# A nanobody against a Leptospira helix-turn-helix protein

The surface covered by this nanobody lay mainly along the first helix of a DNA-binding helix-turn-helix protein from Leptospira, continuing over the following loop to the start of the next helix. It offered small hydrophobic patches among lysines and glutamates, along with accessible backbone groups. All structures and outcomes described here were computed, not measured.

Target sequence: MKEKIEKILVKFELTQKALAQRIGVSQGNISDLFKGRTKALSFDAIHRLISEFDINPAWLFDIVGDDLMILSPKKIRDKQKKEVVEEFGILGKINTRPVLKEIVHSLVKMNDLKLEKVRVFIKEILS

Starting nanobody: QVQLVESGGGLVQAGGSLRLSCAASGNIPGYYKMGWYRQTPGSQRELVATIIMSRDAPAGNTNYVDSVKGRFTISGDNAKNTVYLQMSSLKPEDTAVYYCNLKRLDKAIDEIYDYWGQGTQVTVSS

This is the structural model for those sequences.
């Protein structure tokens, strides 16, 4: 994470203070990341980082190289950004709800036949 | 603590080409931005092109002012800490002093430092 933040600072010619203001965190939150006191930014901070600077999520998560740091063209960029934001929102909800987290961990261990039974059951509850 | 040496300017006819070079030396960081700016008398210095330089990856992530897109190409040699500006299809309005720039981030004091070359004259005759 800190390496990606450093590259953003260089690309957009920003101080840590200026970046913090753009993504709605304290300068201390960014400073702590560089000093190794923390490992990551919050989901909300990452969401703002992607949206404020048109960051390619595939670059941010080490899928593509620095030549693809910024989304282009705009249509593809907007679609990819929206999908990443939605997935991070779901992960955040799972992590803050212990019962949901336990259920998700159980579901990932199931084969497709069992998952189909769970899907039918969920539909019945929601009906 | 960073020195920039520019070369390659001169006089050229409209439609011609020039290649500018800028070599950086001194305390060079592992990830930094270099670029070319230009200035005519009585005007502010204008961005022409930028490139990201890196010890660990190919130079890239280029940016250009609209008036030079398709005509100018910035490139970098990371091993030499050197950037180039290939200028093609030159117009009289490209006549200016061209300055090399290096920006480095100092994370300890949260500052951005600019280093500038002395400038090289480009003159495009009609």
């Amino acid at each position: 994470m800190k390496e990606k933040i450093e590259k953003i600072l260089v690309k957009f010619e920003l101080t840590q203070k200026a970046l913090a203001q753009r993504i709605g965190v304290s300068q201390g939150n960014i400073s702590d990341l560089f000093k190794g006191r923390t490992k990551a930014l919050s989901f909300d901070a990452i969401h703002r980082l992607i949206s404020e600077f048109d960051i390619n999520p595939a670059w941010l998560f080490d899928i593509v190289g620095d030549d693809l740091m910024i989304l282009s063209p705009k249509k593809i960029r907007d679609k990819q950004k929206k999908e990443v934001v939605e997935e991070f929102g779901i992960l955040g909800k799972i992590n803050t709800r212990p019962v949901l987290k336990e259920i998700v961990h159980s579901l990932v261990k199931m084969n497709d036949l069992k998952l189909e039974k769970v899907r039918v059951f969920i539909k019945e509850i929601l009906s | 603590q960073v020195q920039l040496v520019e070369s390659g300017g001169g006089l050229v006819q409209a439609g011609g080409s020039l290649r500018l070079s800028c070599a950086a030396s001194g305390n060079i960081p592992g990830y930094y931005k270099m670029g070319w700016y230009r200035q005519t008398p009585g005007s502010q210095r204008e961005l022409v092109a930028t490139i990201i330089m890196s010890r660990d990856a190919p130079a890239g992530n280029t940016n250009y002012v609209d008036s030079v897109k398709g005509r100018f190409t910035i490139s970098g040699d990371n091993a030499k800490n050197t950037v180039y500006l290939q200028m093609s299809s030159l117009k009289p309005e490209d006549t200016a002093v061209y300055y090399c720039n290096l920006k480095r981030l100092d994370k300890a004091i949260d500052e951005i430092y600019d280093y500038w070359g002395q400038g090289t004259q480009v003159t495009v005759s009609s």

Residues are numbered sequentially along each chain, without an antibody numbering scheme; CDR1, CDR2 and CDR3 are the binding loops. Each mutant was made from the running best, initially the starting nanobody, and compared with it.

## K33R, I52L, K107R and D110T

The binder's Lys33 and Lys107 formed salt bridges with target Glu13 and Glu6, respectively. Its Ile52 grazed target Val10 and Lys11, while Asp110 hydrogen-bonded to target Gln27 and the backbone of Gln16 and Lys17. With all four replaced, predicted affinity was lower. The mutant could not be placed reliably, leaving the cause unclear.

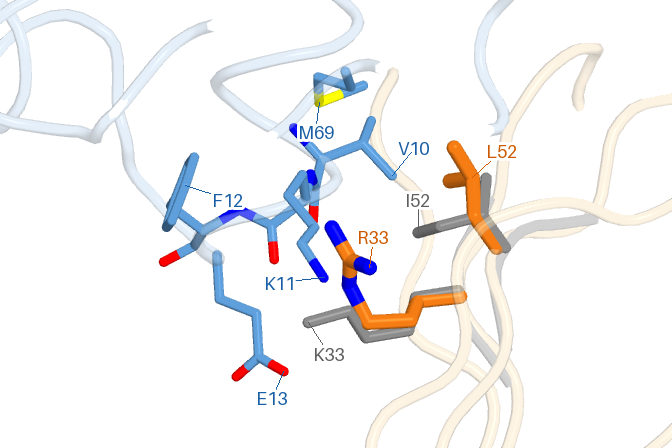
K33R and I52L overlaid on the earlier pose near target Val10, Lys11 and Glu13, with old side chains gray, new ones orange and target residues blue. These views use one predicted model apiece and draw its polar contacts as dashes; some don't hold up in repeat predictions, and the text doesn't count them.

## K33R, I52S, L105T and D110N

This mutant again altered Lys33, Ile52 and Asp110, together with Leu105, which rested against target Leu9. Predicted affinity fell sharply. No dependable pose emerged, but making two hydrophobic side chains polar and neutralizing the aspartate could each have contributed.

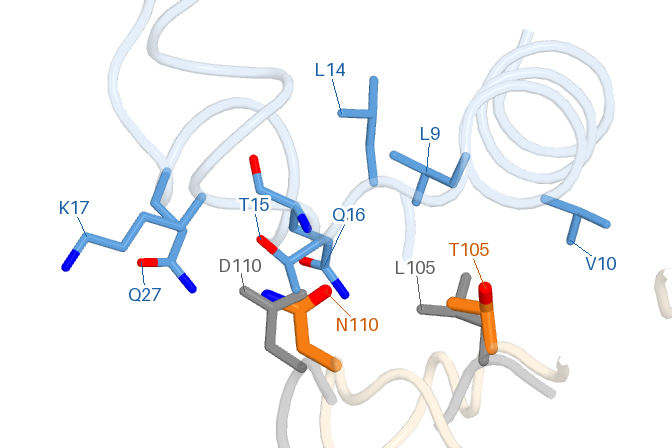
D110N and L105T overlaid on the earlier pose near target Leu9, Gln16 and Lys17.

## Y31Q, Y32V, K33R and K107N

In CDR1, Tyr31 lay against target Lys7 and Val10, and Tyr32 brushed Val10. Replacing both, along with the salt-bridging Lys33 and Lys107, was computed to be strongly unfavorable. The binding geometry was uncertain, and no single mutation could be blamed.

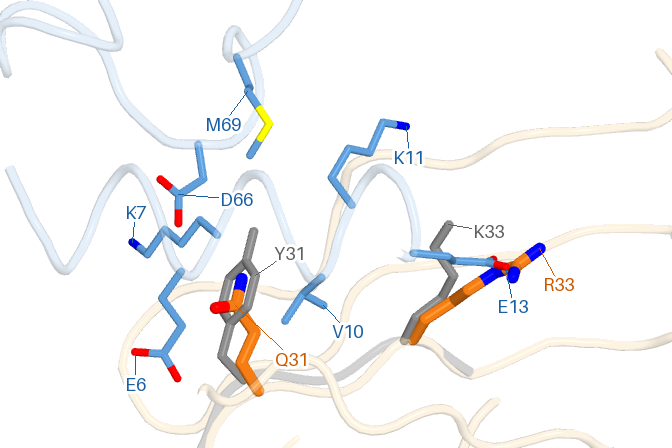
K33R and Y31Q overlaid on the earlier pose near target Lys7, Val10 and Glu13.

## K107L

Besides pairing with target Glu6, Lys107 in CDR3 contacted target Phe34 and hydrogen-bonded through its backbone to Gln16. With leucine here, predicted affinity rose, and the mutant became the running best. Leu107 kept the packing and the backbone bond while losing the salt bridge. Exposed ion pairs often contribute little, and a compact hydrophobic side chain probably suited Phe34 better.

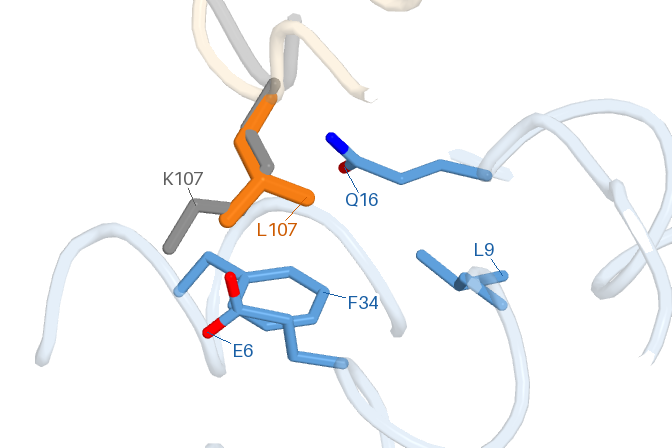
K107L beside target Glu6, Gln16 and Phe34.

## Y31F, L105M, D110S and I112L

The binder's Tyr31 and Leu105 both touched target Val10, Asp110 held the target backbone, and Ile112 lay along target Glu13, Leu14 and Thr15. The mutant was expected to be a much weaker binder. Its placement was unreliable, though serine may have been unable to reproduce the aspartate's hydrogen bonds.

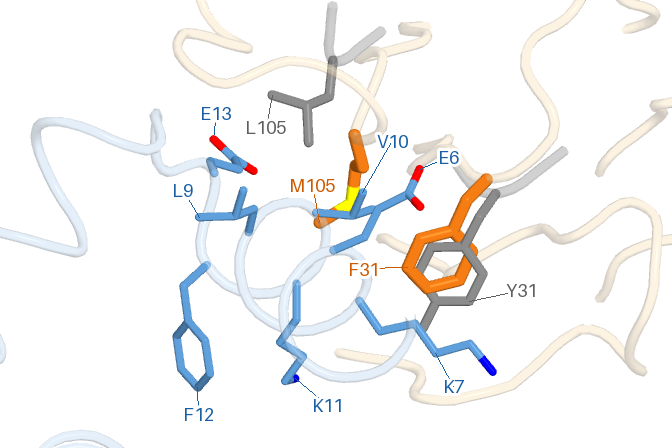
Y31F and L105M overlaid on the earlier pose near target Lys7, Leu9 and Val10.

## Y31V, I52L, A57S and I112L

Tyr31, against the target's first helix, and Ile112, against its loop, changed alongside two marginal CDR2 contacts: Ile52 near target Val10 and Lys11, and Ala57 near target Asp66. Predicted affinity was higher, and all four mutations were carried forward.

Val31 contacted target Glu6, Lys7 and Val10, and Leu52 settled against Lys7 and Val10. Ser57 hydrogen-bonded to target Lys7 and Asp66, while Leu112 kept the loop contacts. A closer fit around the helix plausibly outweighed a new like-charge approach between binder Asp56 and target Glu3, although no mutation's contribution was isolated.

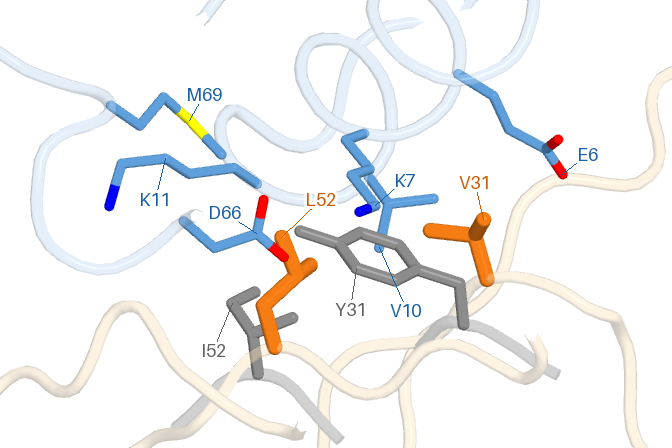
Y31V and I52L beside target Glu6, Lys7 and Val10.

## Y32F, L52I, S54P and L107Y

The binder's Tyr32 skimmed target Val10, Leu52 covered Lys7 and Val10, Ser54 hydrogen-bonded to Glu3, and Leu107 met Glu6 and Phe34. Changing all four was computed to be highly unfavorable. Pro54 lost the hydrogen bond, Ile52 traded Lys7 for Lys11, and Tyr107 left Glu6. Any of these could have loosened the hold on the helix.

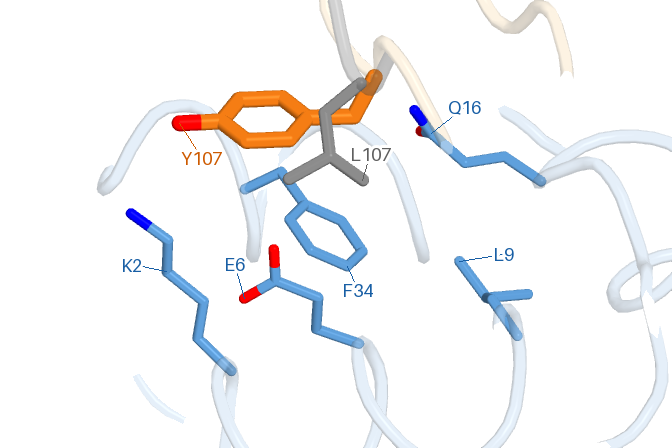
L107Y beside target Glu6, Gln16 and Phe34.

## L107M

Leu107, seated against target Glu6 and Phe34, was changed to methionine alone. Predicted affinity dropped steeply. There was no trustworthy pose to inspect, but the result suggested that leucine's branched shape mattered as well as its hydrophobicity.

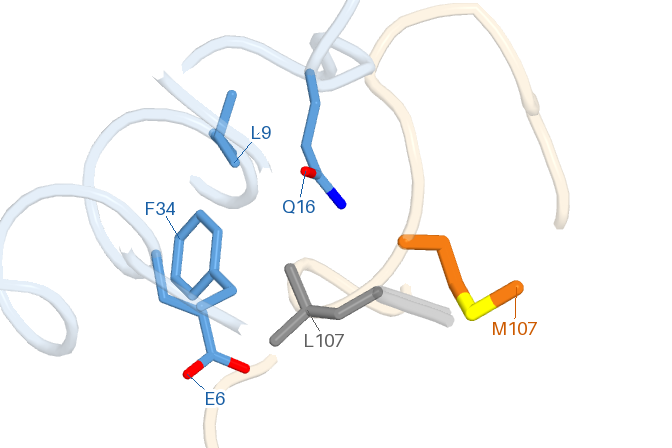
L107M overlaid on the earlier pose near target Glu6 and Phe34.

## G30R and Y32R

In CDR1, Gly30 had no persistent target contact, and Tyr32 only brushed target Val10. The double mutant was expected to be a stronger binder and became the running best. Neither arginine gained a contact, although binder Lys33 and Leu52 gained packing against target Lys11, and Asp56 no longer approached target Glu3. Binder Asn61 lost hydrogen bonds to target Asp66 and Asp67. The benefit may therefore have been indirect.

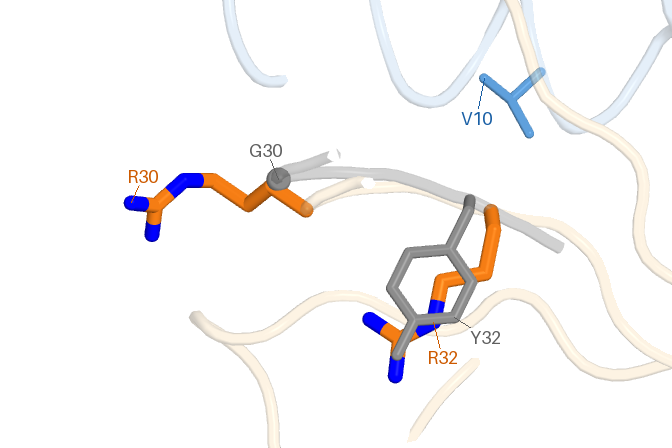
Y32R and G30R shown with target Val10.

## V31Y, K33R, L52I and L112K

The binder's Val31 and Leu52 covered the first helix, Lys33 paired with target Glu13, and Leu112 lined the adjoining loop. Predicted affinity was far lower after their replacement, and the complex could not be modelled with confidence. Every mutant containing K33R had fared poorly, but always in company with other mutations.

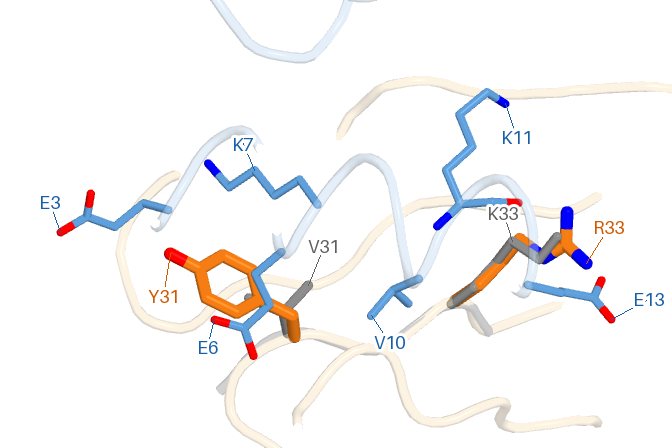
V31Y and K33R overlaid on the earlier pose near target Lys7, Val10 and Glu13.

## L52I and L112I

Leu52 now touched target Lys7, Val10, Lys11 and Met69, while Leu112 spanned target Glu13 to Thr15. Returning both to isoleucine was computed to be unfavorable. Ile112 kept its partners, whereas Ile52 retained only Lys11, making position 52 the likelier cause. The salt bridge from binder Lys103 to target Glu13 also disappeared.

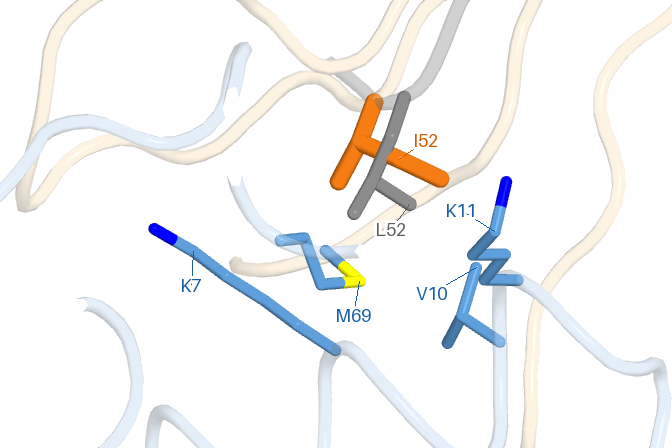
L52I beside target Lys7, Val10, Lys11 and Met69.

## L52F

Phenylalanine replaced Leu52 between the target's first helix and Met69. Predicted affinity fell substantially. The ring reached the same residues as leucine, but the binder's framework residue Asn61 lost its packing against target Lys11 and Met69, suggesting that the extra bulk disturbed neighboring contacts.

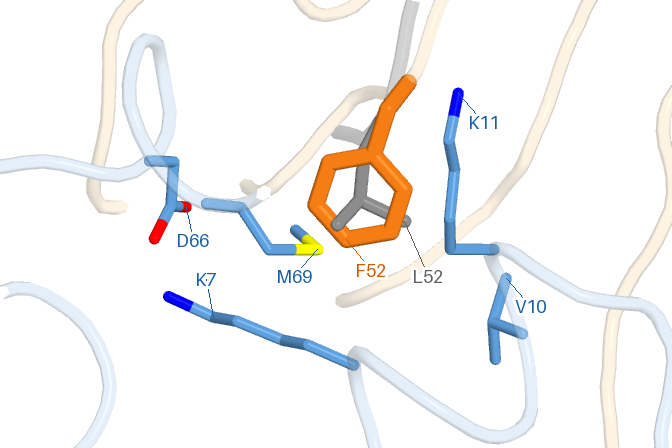
L52F beside target Lys7, Val10, Lys11 and Met69.

## L52A

Alanine cut Leu52, with its contacts to the helix and target Met69, down to a methyl group. This mutant was expected to be a far weaker binder. No reliable pose was found; presumably alanine left the space unfilled.

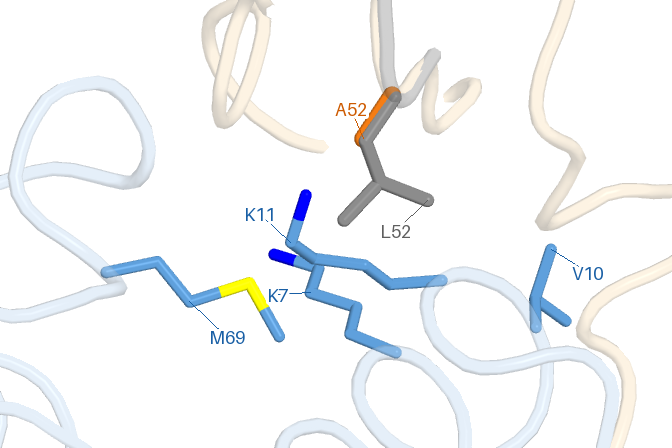
L52A overlaid on the earlier pose near target Val10 and Met69.

## L52K

Lysine introduced a positive charge where Leu52 lay between target Lys7 and Lys11. The mutation was computed to be very unfavorable. Charge repulsion and the cost of burying an amino group were plausible reasons, though the geometry remained unresolved.

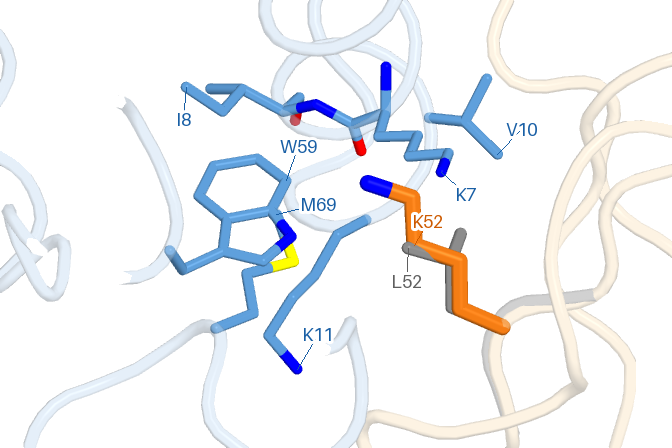
L52K overlaid on the earlier pose near target Lys7 and Lys11.

## V31Y, L52I, R55P and D56S

The helix-contacting Val31 and Leu52 changed along with Arg55, which had no lasting partner, and Asp56, which formed a salt bridge with target Lys7 close to target Asp66. Predicted affinity was much lower. Tyr31 hydrogen-bonded to target Glu3, but neither it nor Ile52 covered Val10. Ser56 lost the salt bridge, and Leu112 lost target Leu14 and Thr15. These losses probably outweighed the new bond.

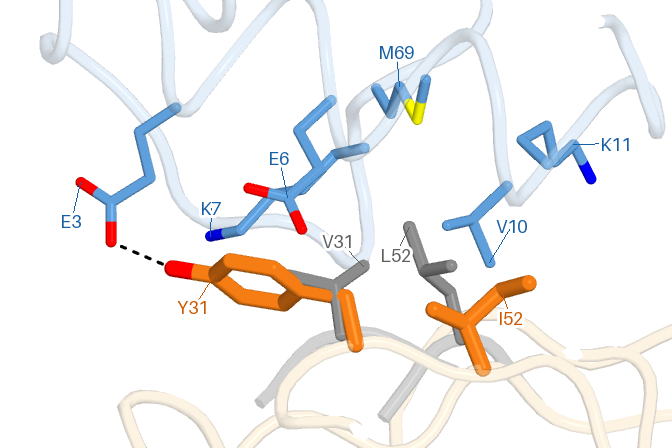
V31Y and L52I beside target Glu3, Lys7, Val10 and Lys11.

## L107K

Leu107, resting against target Glu6 and Phe34, reverted to the starting lysine. The reversion was computed to be strongly unfavorable. Although the mutant's placement was uncertain, the result agreed with the earlier preference for leucine over a possible salt bridge.

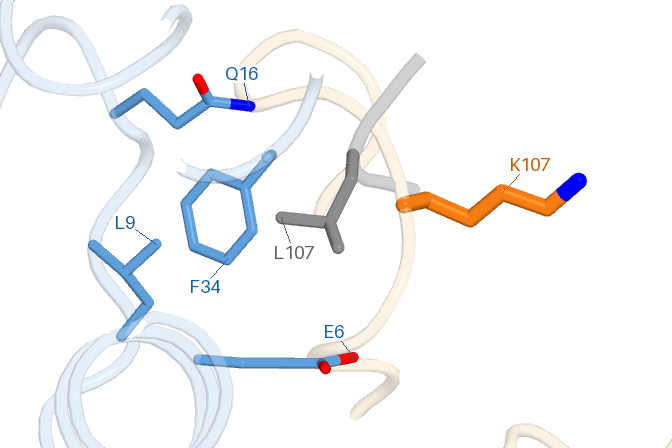
L107K overlaid on the earlier pose near target Glu6 and Phe34.

## V31Y and L112I

Val31 touched target Glu6, Lys7 and Val10, and Leu112 lay along the target loop. When both reverted to their starting identities, predicted affinity fell sharply. Ile112 preserved the loop contacts, while Tyr31 lost Val10. This pointed toward position 31, without excluding a contribution from position 112.

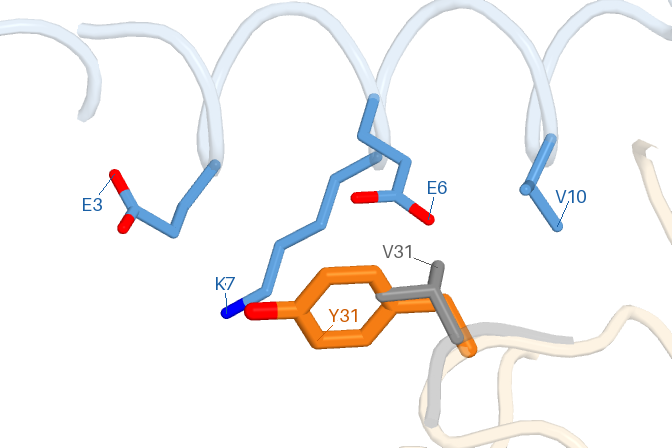
V31Y beside target Glu6, Lys7 and Val10.

## The final nanobody

The best design carried G30R, Y31V, Y32R, I52L, A57S, K107L and I112L. Its interface was modelled with confidence, and its predicted affinity was far higher than the starting nanobody's.

Final nanobody: QVQLVESGGGLVQAGGSLRLSCAASGNIPRVRKMGWYRQTPGSQRELVATILMSRDSPAGNTNYVDSVKGRFTISGDNAKNTVYLQMSSLKPEDTAVYYCNLKRLDLAIDELYDYWGQGTQVTVSS

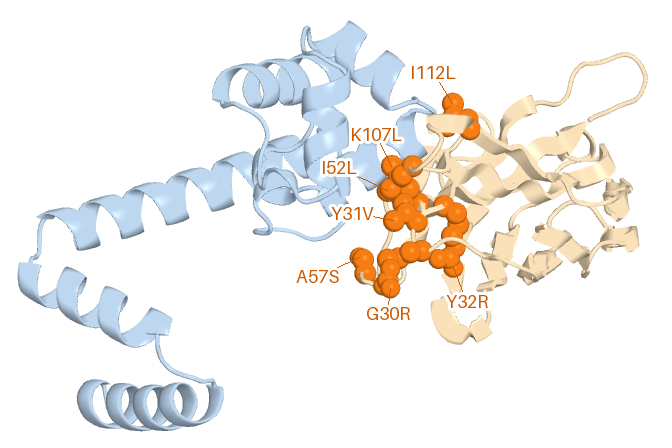
The final complex, with the target pale blue, the binder pale orange and the mutated side chains as orange spheres.

The predictions favored branched aliphatic side chains fitted closely around the target's first helix. The clearest cases were binder Leu52, against target Lys7, Val10, Lys11 and Met69, and binder Leu107, against target Glu6 and Phe34. Binder Val31, Leu105 and Leu112 extended this packing, though none was tested alone.

Polar contacts completed the modelled interface. Binder Lys33 and Lys103 paired with target Glu13, and Asp56 with target Lys7. Ser57 hydrogen-bonded to target Asp66, Asn61 to target Lys11, and Asp110 to target Gln27 and the backbone of Gln16 and Lys17.

The predictions disfavored alanine, phenylalanine or lysine at 52 and methionine or lysine at 107. Less directly, combined mutations argued against tyrosine at 31, arginine at 33, isoleucine at 52 and replacing Asp110. Overall, they favored keeping target Val10 covered and the surrounding polar contacts intact.